Side-chain substitutions in a minibinder against a PIN domain protein

The target is a PIN domain-containing protein from Alphaproteobacteria.

Target sequence: MALVADASVGLKWVLQEPDSHLAEALLAAEPDLLVPDFWLGEATNVLWLQVRRQRLTPDEARNGLALLRAVVEPVNTAGMNLHEIALDIGLAVNHSTYDTLYIAFAIAMGATSVVVSDAPFARAMRTHPDLAAMVVPLDAWARSQLVD

Starting minibinder: DDEDREERREARKEAAREFHLEARPWIRIFRKAQAERRRREDDDDDDDDDSDDDDEEWRRDMQSAIEDFKEYAAEQKEAARR

A model of the two together, with the target as the first chain:
């Protein structure tokens, strides 16, 4: 059973945030955790932004990227034709295709769910007639681990 | 032969789970070092040059932790191939 993590969840491994411990638990619990190759590009840009905002030094950003690359093995998405699917989803729920690409990736990989920490994305996907269950907020995932 | 492939797949899943469990202390060290650096900069909010030396120390500590983790990851991959 495979789960997809979006970049916001993975960034919690290398940025100190209130729910970073939940993202750690996800990593430990899920040997089949999947991320697409564009996940790394998105995460890299966020690290750069943290330096611009003076929350990280340049070396901390470089080291953060190295840790992310050590922890995950991003899947090459070339040839999966994700963009048309992502656009259709984005139009259906009126949400950015930067996020709906993760849903398209999960479908292509046969993953069960996409774990996200972005509340607007989760709310948008709840309006989708067929795919609402595919998005699981990180805190909801964590709560499900406490139940037998 | 299909049974052997299934057994290897389950072994890889267990190794990945163990690797992810072992990665947690390293990512915590990384975040803690980062937070400690920011705390020191806040406490030492004057114009002296000591902040540059503190940054270089944190860089070395961070790089060492990353190299240790990369070595650990390489060792786990080598052991799995045996």
């Amino acid at each position: 059973m495979a789960l997809v993590a979006d970049a916001s969840v993975g960034l919690k491994w290398v940025l100190q945030e209130p729910d970073s411990h939940l993202a750690e638990a996800l990593l430990a619990a899920e040997p089949d955790l999947l991320v697409p190759d564009f996940w790394l590009g998105e995460a890299t840009n966020v690290l750069w932004l943290q330096v611009r905002r003076q929350r990280l030094t340049p070396d901390e950003a470089r080291n953060g990227l190295a840790l992310l690359r050590a922890v995950v093995e991003p899947v090459n998405t070339a040839g999966m034709n994700l963009h048309e699917i992502a656009l259709d989803i984005g139009l259906a729920v009126n949400h950015s295709t930067y996020d709906t690409l993760y849903i398209a990736f999960a479908i292509a990989m046969g993953a069960t769910s996409v774990v996200v920490s972005d509340a607007p994305f989760a709310r948008a996907m709840r309006t989708h007639p067929d795919l609402a269950a595919m998005v699981v907020p990180l805190d909801a995932w964590a709560r499900s681990q406490l139940v037998d | 032969d299909d049974e052997d492939r299934e057994e290897r797949r389950e072994a890889r899943k267990e190794a990945a789970r163990e690797f992810h469990l072992e990665a947690r202390p390293w990512i915590r060290i990384f975040r803690k070092a980062q937070a400690e650096r920011r705390r020191r900069e806040d406490d030492d909010d004057d114009d002296d040059d000591d902040s540059d030396d503190d940054d270089e120390e944190w860089r070395r500590d961070m790089q060492s932790a990353i190299e240790d983790f990369k070595e650990y990851a390489a060792e786990q991959k080598e052991a799995a191939r045996r």

All structures and effects described here are computed predictions, not measurements, and may not reflect real binding.

Arg24Val alters the first helix of the starting binder, which has no settled pose and so no assignable contacts. All told, this variant is predicted to bind more strongly, and it becomes the reference for comparison. Val24 rests against target Ala28, suggesting that a small nonpolar group suits this spot better than a long, charged one.

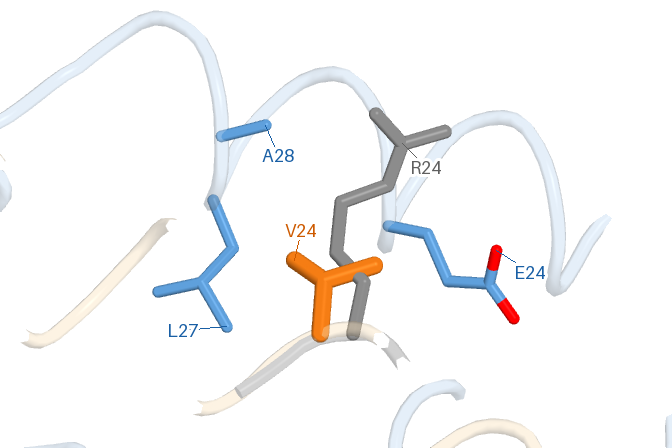
Arg24Val beside target Glu24, Leu27 and Ala28, with the old side chain gray, the new one orange and target residues blue. Throughout, dashed lines are the polar contacts of just the one model drawn; the text follows the consensus of the predictions, so the two can differ.

Ala35Leu enlarges a first-helix residue that only grazes target Gln16. The predicted outcome is essentially no change, and the reference stays. Leucine finds no lasting partner, so its extra surface probably goes unused.

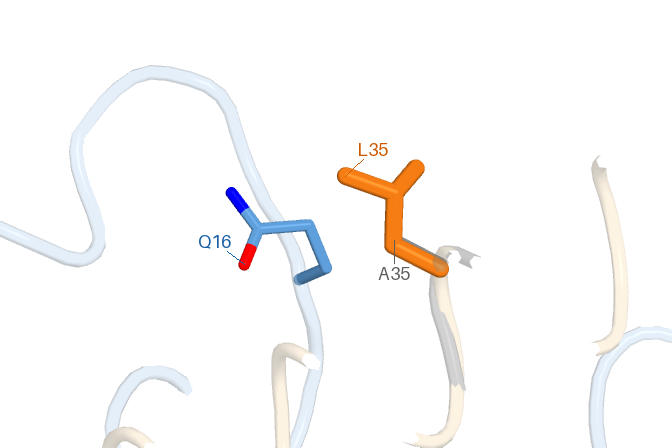
Ala35Leu near target Gln16.

Arg17Gln removes the charge from a first-helix residue lying against target Pro31. The modelled interaction keeps about the strength of the reference, and the substitution is dropped. Glutamine still meets Pro31 and hydrogen-bonds to the backbone of target Ala28, but binder Val24 loses its contact there, perhaps cancelling the benefit.

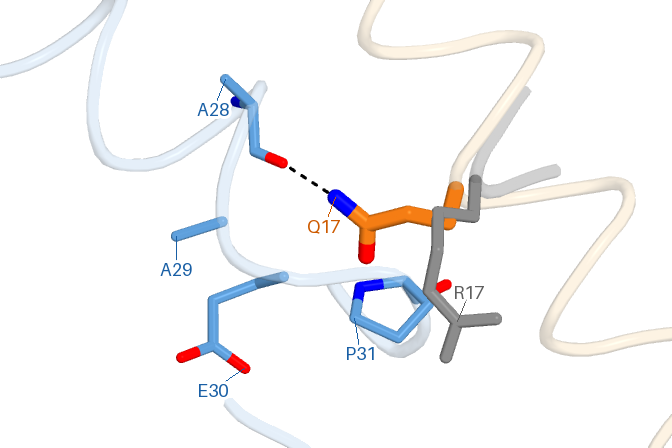
Arg17Gln with target Ala28, Ala29, Glu30 and Pro31.

Arg37Leu replaces a first-helix arginine that forms a salt bridge with target Glu60, touches Thr57 and hydrogen-bonds to the Arg55 backbone. Affinity is estimated to be lower than that of the reference, so arginine stays. No reliable pose remains, plausibly because leucine can supply neither the charge nor the hydrogen bond.

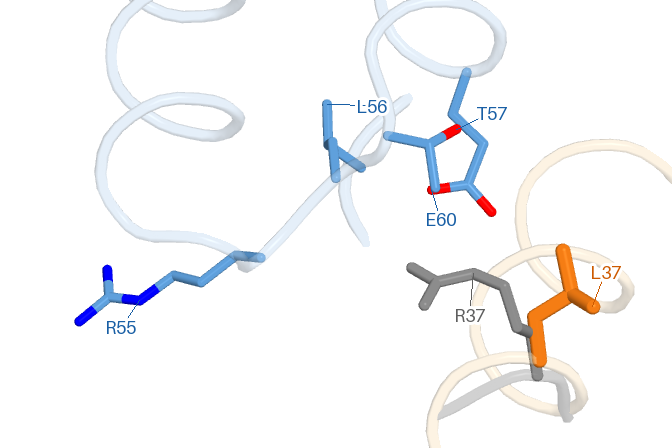
Arg37Leu with target Arg55, Leu56, Thr57 and Glu60.

The next variant combines Lys13Gln, Arg17Tyr, Gln34Arg and Lys77Gly. In the reference, Lys13 pairs with target Asp32, Arg17 touches Pro31, and Gln34 hydrogen-bonds to the Val14 backbone beside Leu56 and Glu60. Lys77, on the second helix, pairs with target Glu73 and bonds to the backbone of Arg69 and Val72. The prediction is a large loss in affinity, and the set is rejected. The binder has no clear placement. Removing both lysines' charge pairs may contribute, though no substitution can be singled out.

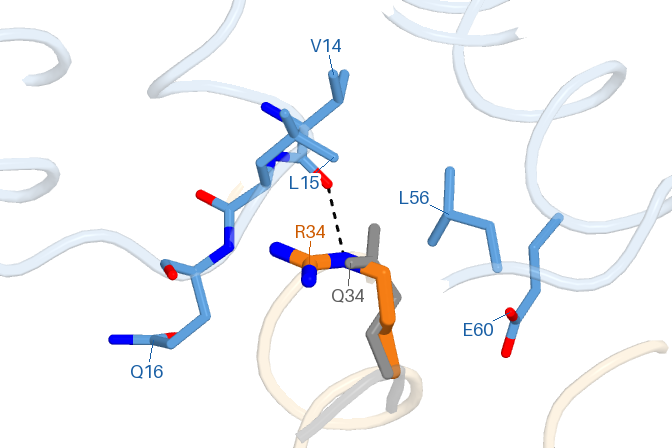
Gln34Arg with target Val14, Leu15, Gln16, Leu56 and Glu60.

Arg17Ile, Ile27Leu and Phe30Arg all fall on the first helix. Arg17 touches target Pro31, Ile27 touches Trp13, and Phe30 lies among Val14, Glu60, Asn63, Gly64 and Leu67. Overall, the variant is expected to bind far more weakly and is discarded. Its pose is unresolved. Putting a charge into the largely nonpolar pocket of Phe30 is a likely cause, although it is not tested alone.

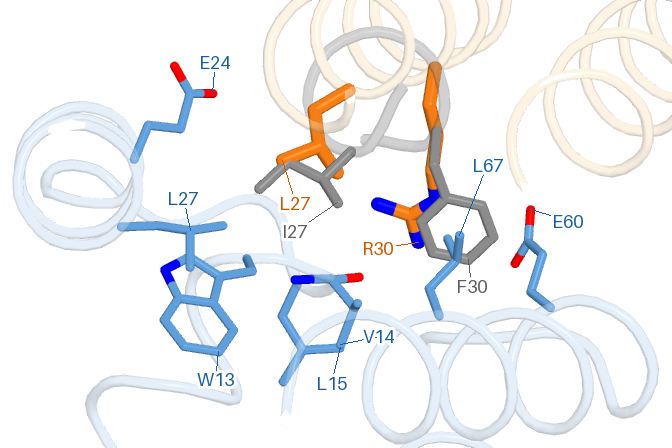
Phe30Arg and Ile27Leu overlaid on the reference pose, with target Trp13, Val14, Glu24, Leu27 and Leu67.

Ile27Phe puts an aromatic ring where binder isoleucine reaches only target Trp13. The computed outcome is an improvement, and this becomes the reference. The ring spans target Trp13, Val14, Leu27, Leu67 and Val71, apparently filling a hydrophobic hollow that isoleucine leaves partly empty. The gain comes even though binder Val24 loses touch with target Ala28.

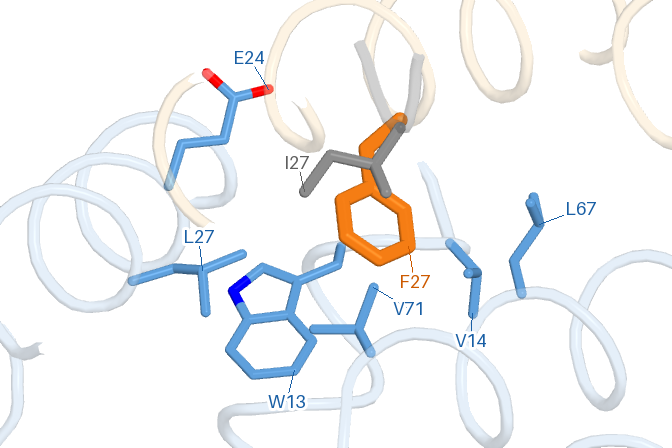
Ile27Phe with target Trp13, Val14, Leu27, Leu67 and Val71.

Ile66Val shortens a second-helix residue that rests on target Asn63. The interaction is predicted to hold roughly the strength of the reference, which is kept. Valine touches target Leu67 as well as Asn63, so either branched side chain seems to serve.

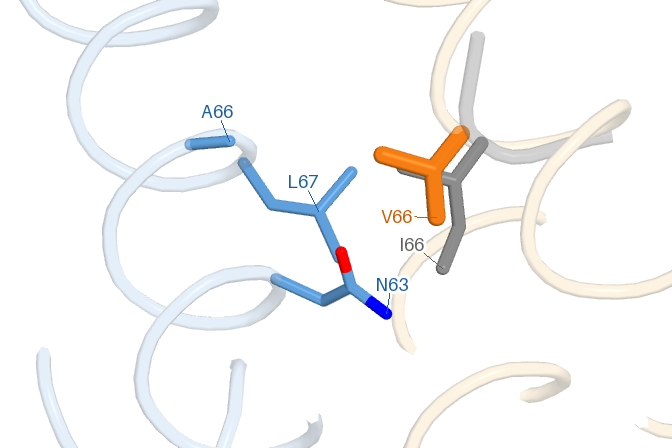
Ile66Val with target Asn63, Ala66 and Leu67.

Phe27Trp, Arg37Gly and Lys77Arg alter the ring in the hollow, the arginine paired with target Glu60, and the lysine bonded to the target backbone at Arg69, Ala70 and Val72. Estimated affinity is far below that of the reference, and none is retained. The model finds no dependable pose. Losing Arg37 has already proved costly, and glycine tends to loosen helices, so the other substitutions need not be responsible.

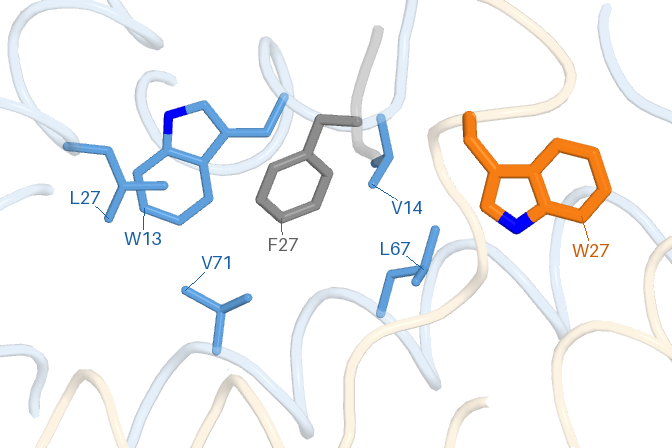
Phe27Trp overlaid on the reference pose, with target Trp13, Val14, Leu27, Leu67 and Val71.

Ala16Gln, Phe30Tyr, Arg31Lys and Ser64Ala come together. Binder Ala16 touches target Pro31, Phe30 occupies its pocket, and Ser64 has no regular partner. Arg31 pairs with target Glu24, hydrogen-bonds to Gln16 and the Trp13 backbone, and reaches Ser20. The variant shows a predicted gain in affinity and becomes the reference. Tyr30 stays in the pocket and adds hydrogen bonds to the backbone of target Glu60 and Gly64. Lys31 keeps the salt bridge and now bonds to the target Lys12 backbone, while binder Gln16 and Ala64 change little. The tyrosine hydroxyl may help, but its share is unknown.

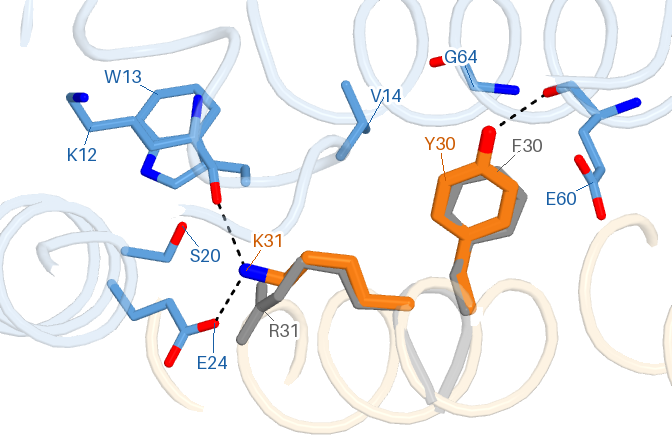
Arg31Lys and Phe30Tyr with target Lys12, Val14, Glu24, Glu60 and Gly64.

Arg17Tyr, Tyr30Met and Arg59Ala replace the arginine on target Pro31, the pocket tyrosine, and a second-helix arginine that brushes target Asp59. On balance, the variant is modelled to bind much more weakly and is set aside. No definite pose emerges. Flexible methionine may fill the pocket less well than a ring, but Arg17Tyr also appears in an earlier large loss.

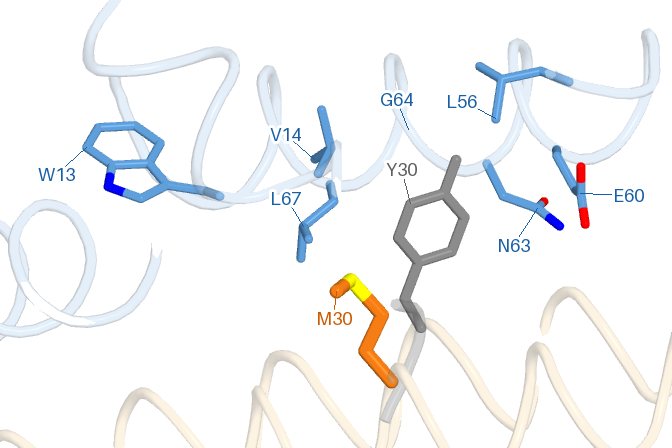
Tyr30Met with target Val14, Glu60, Asn63, Gly64 and Leu67.

Lys13Arg and Pro25Leu accompany a repeat of Ile66Val. Lys13 touches target Pro31 and pairs with Asp32, Pro25 has no steady contact, and Ile66 meets Asn63. The expected outcome is an improvement, giving a new reference. Arg13 preserves the lysine's contacts, Val66 adds target Leu67, and Leu25 stays off the interface. Binder Ala23, Val24 and Arg59 now engage target Val71, Leu27 and Asp59 respectively, while binder Gln63 loses its hydrogen bond to target Asn63. Since Ile66Val alone was neutral earlier, removing a helix-distorting proline is an attractive, unproven explanation.

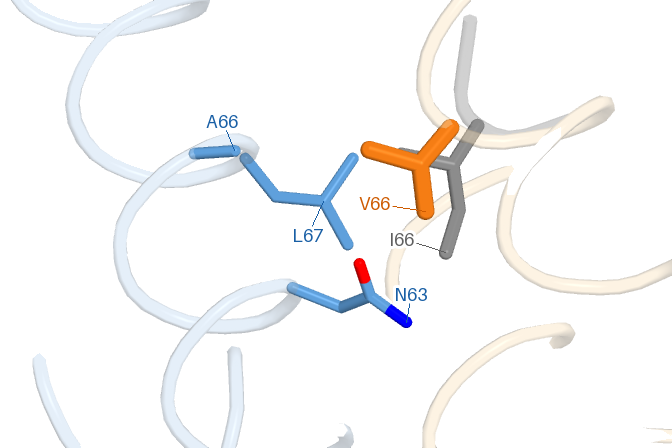
Ile66Val with target Asn63, Ala66 and Leu67.

Arg13Phe, Phe27Leu and Ala73Leu change the partner of target Asp32, the ring in the hollow, and a second-helix alanine against target Ala70. The predicted interaction loses strength against the reference, which stands. Phe13 touches Asp32 but cannot form a salt bridge, binder Leu27 no longer reaches target Val14, Leu27 or Leu68, and Leu73 gains no new partner. Binder Arg59 and Phe69 also lose contacts. Poorer packing and lost charge pairs probably both count.

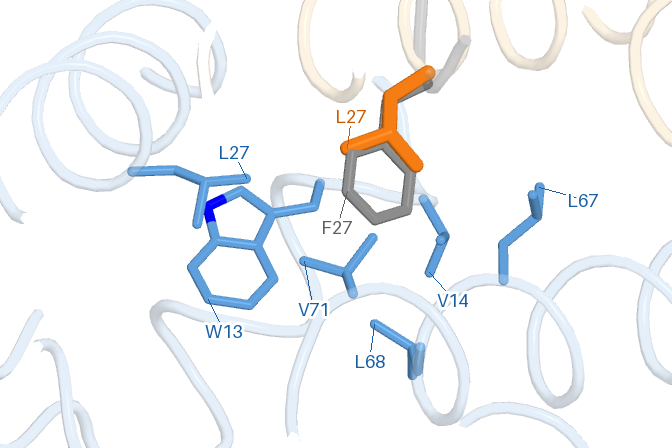
Phe27Leu with target Trp13, Val14, Leu27, Leu67, Leu68 and Val71.

Leu21Trp, Tyr30Trp and Phe69Asp replace a first-helix leucine on target Ala28, the pocket tyrosine, and a second-helix ring covering target Leu67, Ala70 and Val71. Affinity is estimated to fall far below that of the reference, and the variant is dropped. The binder shifts. Trp21 still meets Ala28, but Trp30 lacks the tyrosine's backbone bond, and Asp69 leaves the nonpolar patch to sit near like-charged target Asp139. New salt bridges from binder Asp54 and Asp55 evidently do not compensate.

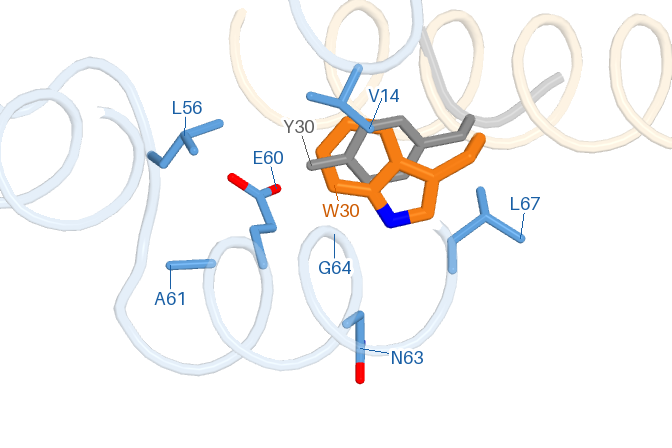
Tyr30Trp with target Val14, Leu56, Glu60, Asn63, Gly64 and Leu67.

Asp54Arg, Lys70Glu and Gln76Met lie on the second helix, where Lys70 skims target Ala66 and Ala70 and the others have no persistent contact. The computed result is a gain in affinity, and all are carried forward. Binder Glu70 settles against target Ala66, while Arg54 and Met76 remain unengaged. The contacts do little to explain the gain.

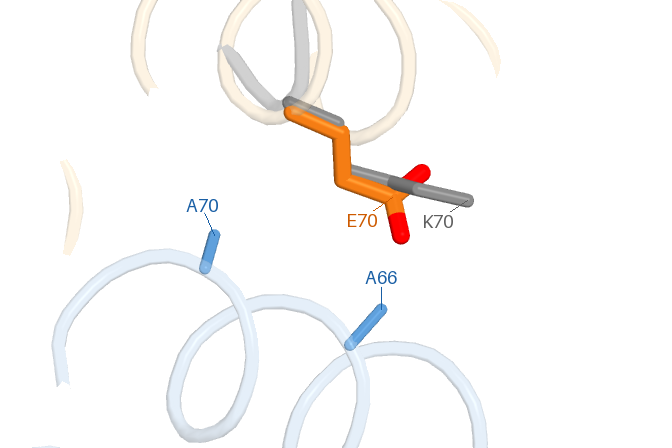
Lys70Glu with target Ala66 and Ala70.

His20Trp enlarges a first-helix residue that touches target Leu27 and Pro31 and hydrogen-bonds to the backbone of Leu27 and Glu30. This variant is predicted to bind far more weakly, so histidine stays. Tryptophan reaches target Val71 and bonds to the Pro31 backbone, but the original hydrogen bonds disappear, as does the salt bridge from binder Arg13 to target Asp32. The larger ring probably disturbs a close polar fit.

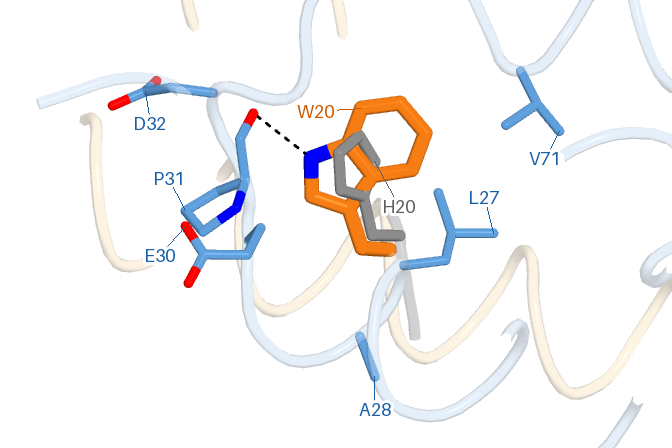
His20Trp with target Leu27, Glu30, Pro31, Asp32 and Val71.

Phe19Leu, Tyr30Phe and Gln34Glu alter a first-helix ring on target Val71, the tyrosine bonded to the target Glu60 backbone, and the glutamine bonded to the target Val14 backbone. The modelled outcome is no appreciable change, and the reference is kept. Leu19 makes only slight contact, Phe30 retains the pocket, and Glu34 sits near like-charged Glu60. Both hydrogen bonds vanish, suggesting that they are dispensable here or offset by added packing from binder Arg13 and Arg37.

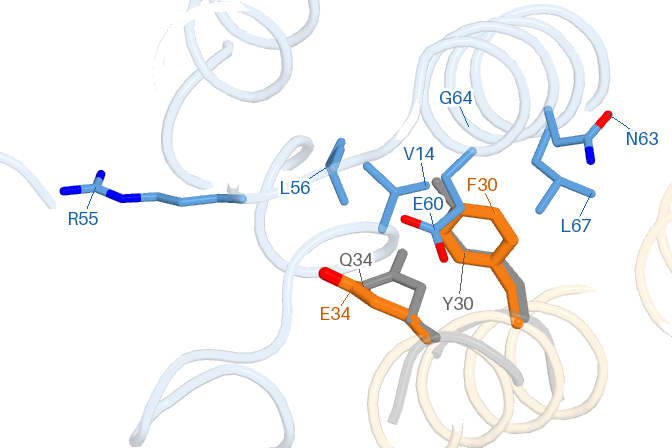
Tyr30Phe and Gln34Glu with target Val14, Leu56, Glu60, Gly64 and Leu67.

The best design carries Lys13Arg, Ala16Gln, Arg24Val, Pro25Leu, Ile27Phe, Phe30Tyr, Arg31Lys, Asp54Arg, Ser64Ala, Ile66Val, Lys70Glu and Gln76Met. It has a well-defined modelled interface and is predicted to bind far better than the start.

Final minibinder: DDEDREERREARREAQREFHLEAVLWFRIYKKAQAERRRREDDDDDDDDDSDDRDEEWRRDMQAAVEDFEEYAAEMKEAARR

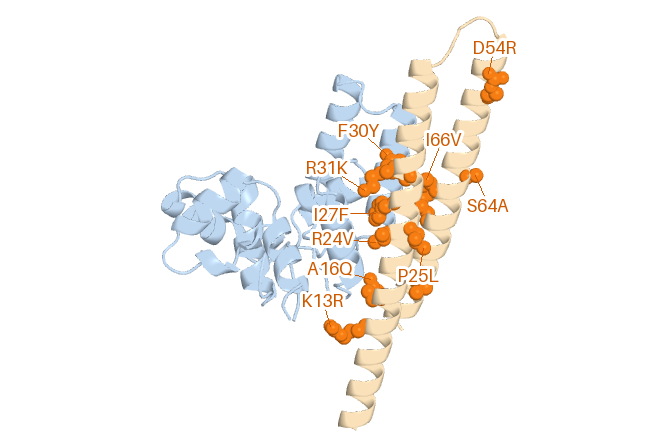
The final complex, with the target pale blue, the binder pale orange and the substituted side chains as orange spheres.

The predictions favor a nonpolar core built on the binder's first helix: phenylalanine at 27 in the hollow beside target Trp13, tyrosine or phenylalanine at 30 against target Val14 and Leu67, and valine at 24. From the second helix, Phe69 covers target Leu67, Ala70 and Val71.

Around this core, they favor histidine at 20 for its backbone hydrogen bonds and arginine at 37 facing target Glu60. Either lysine or arginine serves at 13 and 31, facing target Asp32 and Glu24 respectively, while Lys77 bonds to the target backbone.

The clearest changes to avoid are tryptophan at 20 and loss of Arg37. With less certainty, because they appear only in combinations, the predictions also disfavor charges at 30 or 69, leucine or tryptophan at 27, methionine or tryptophan at 30, and a neutral residue at 13.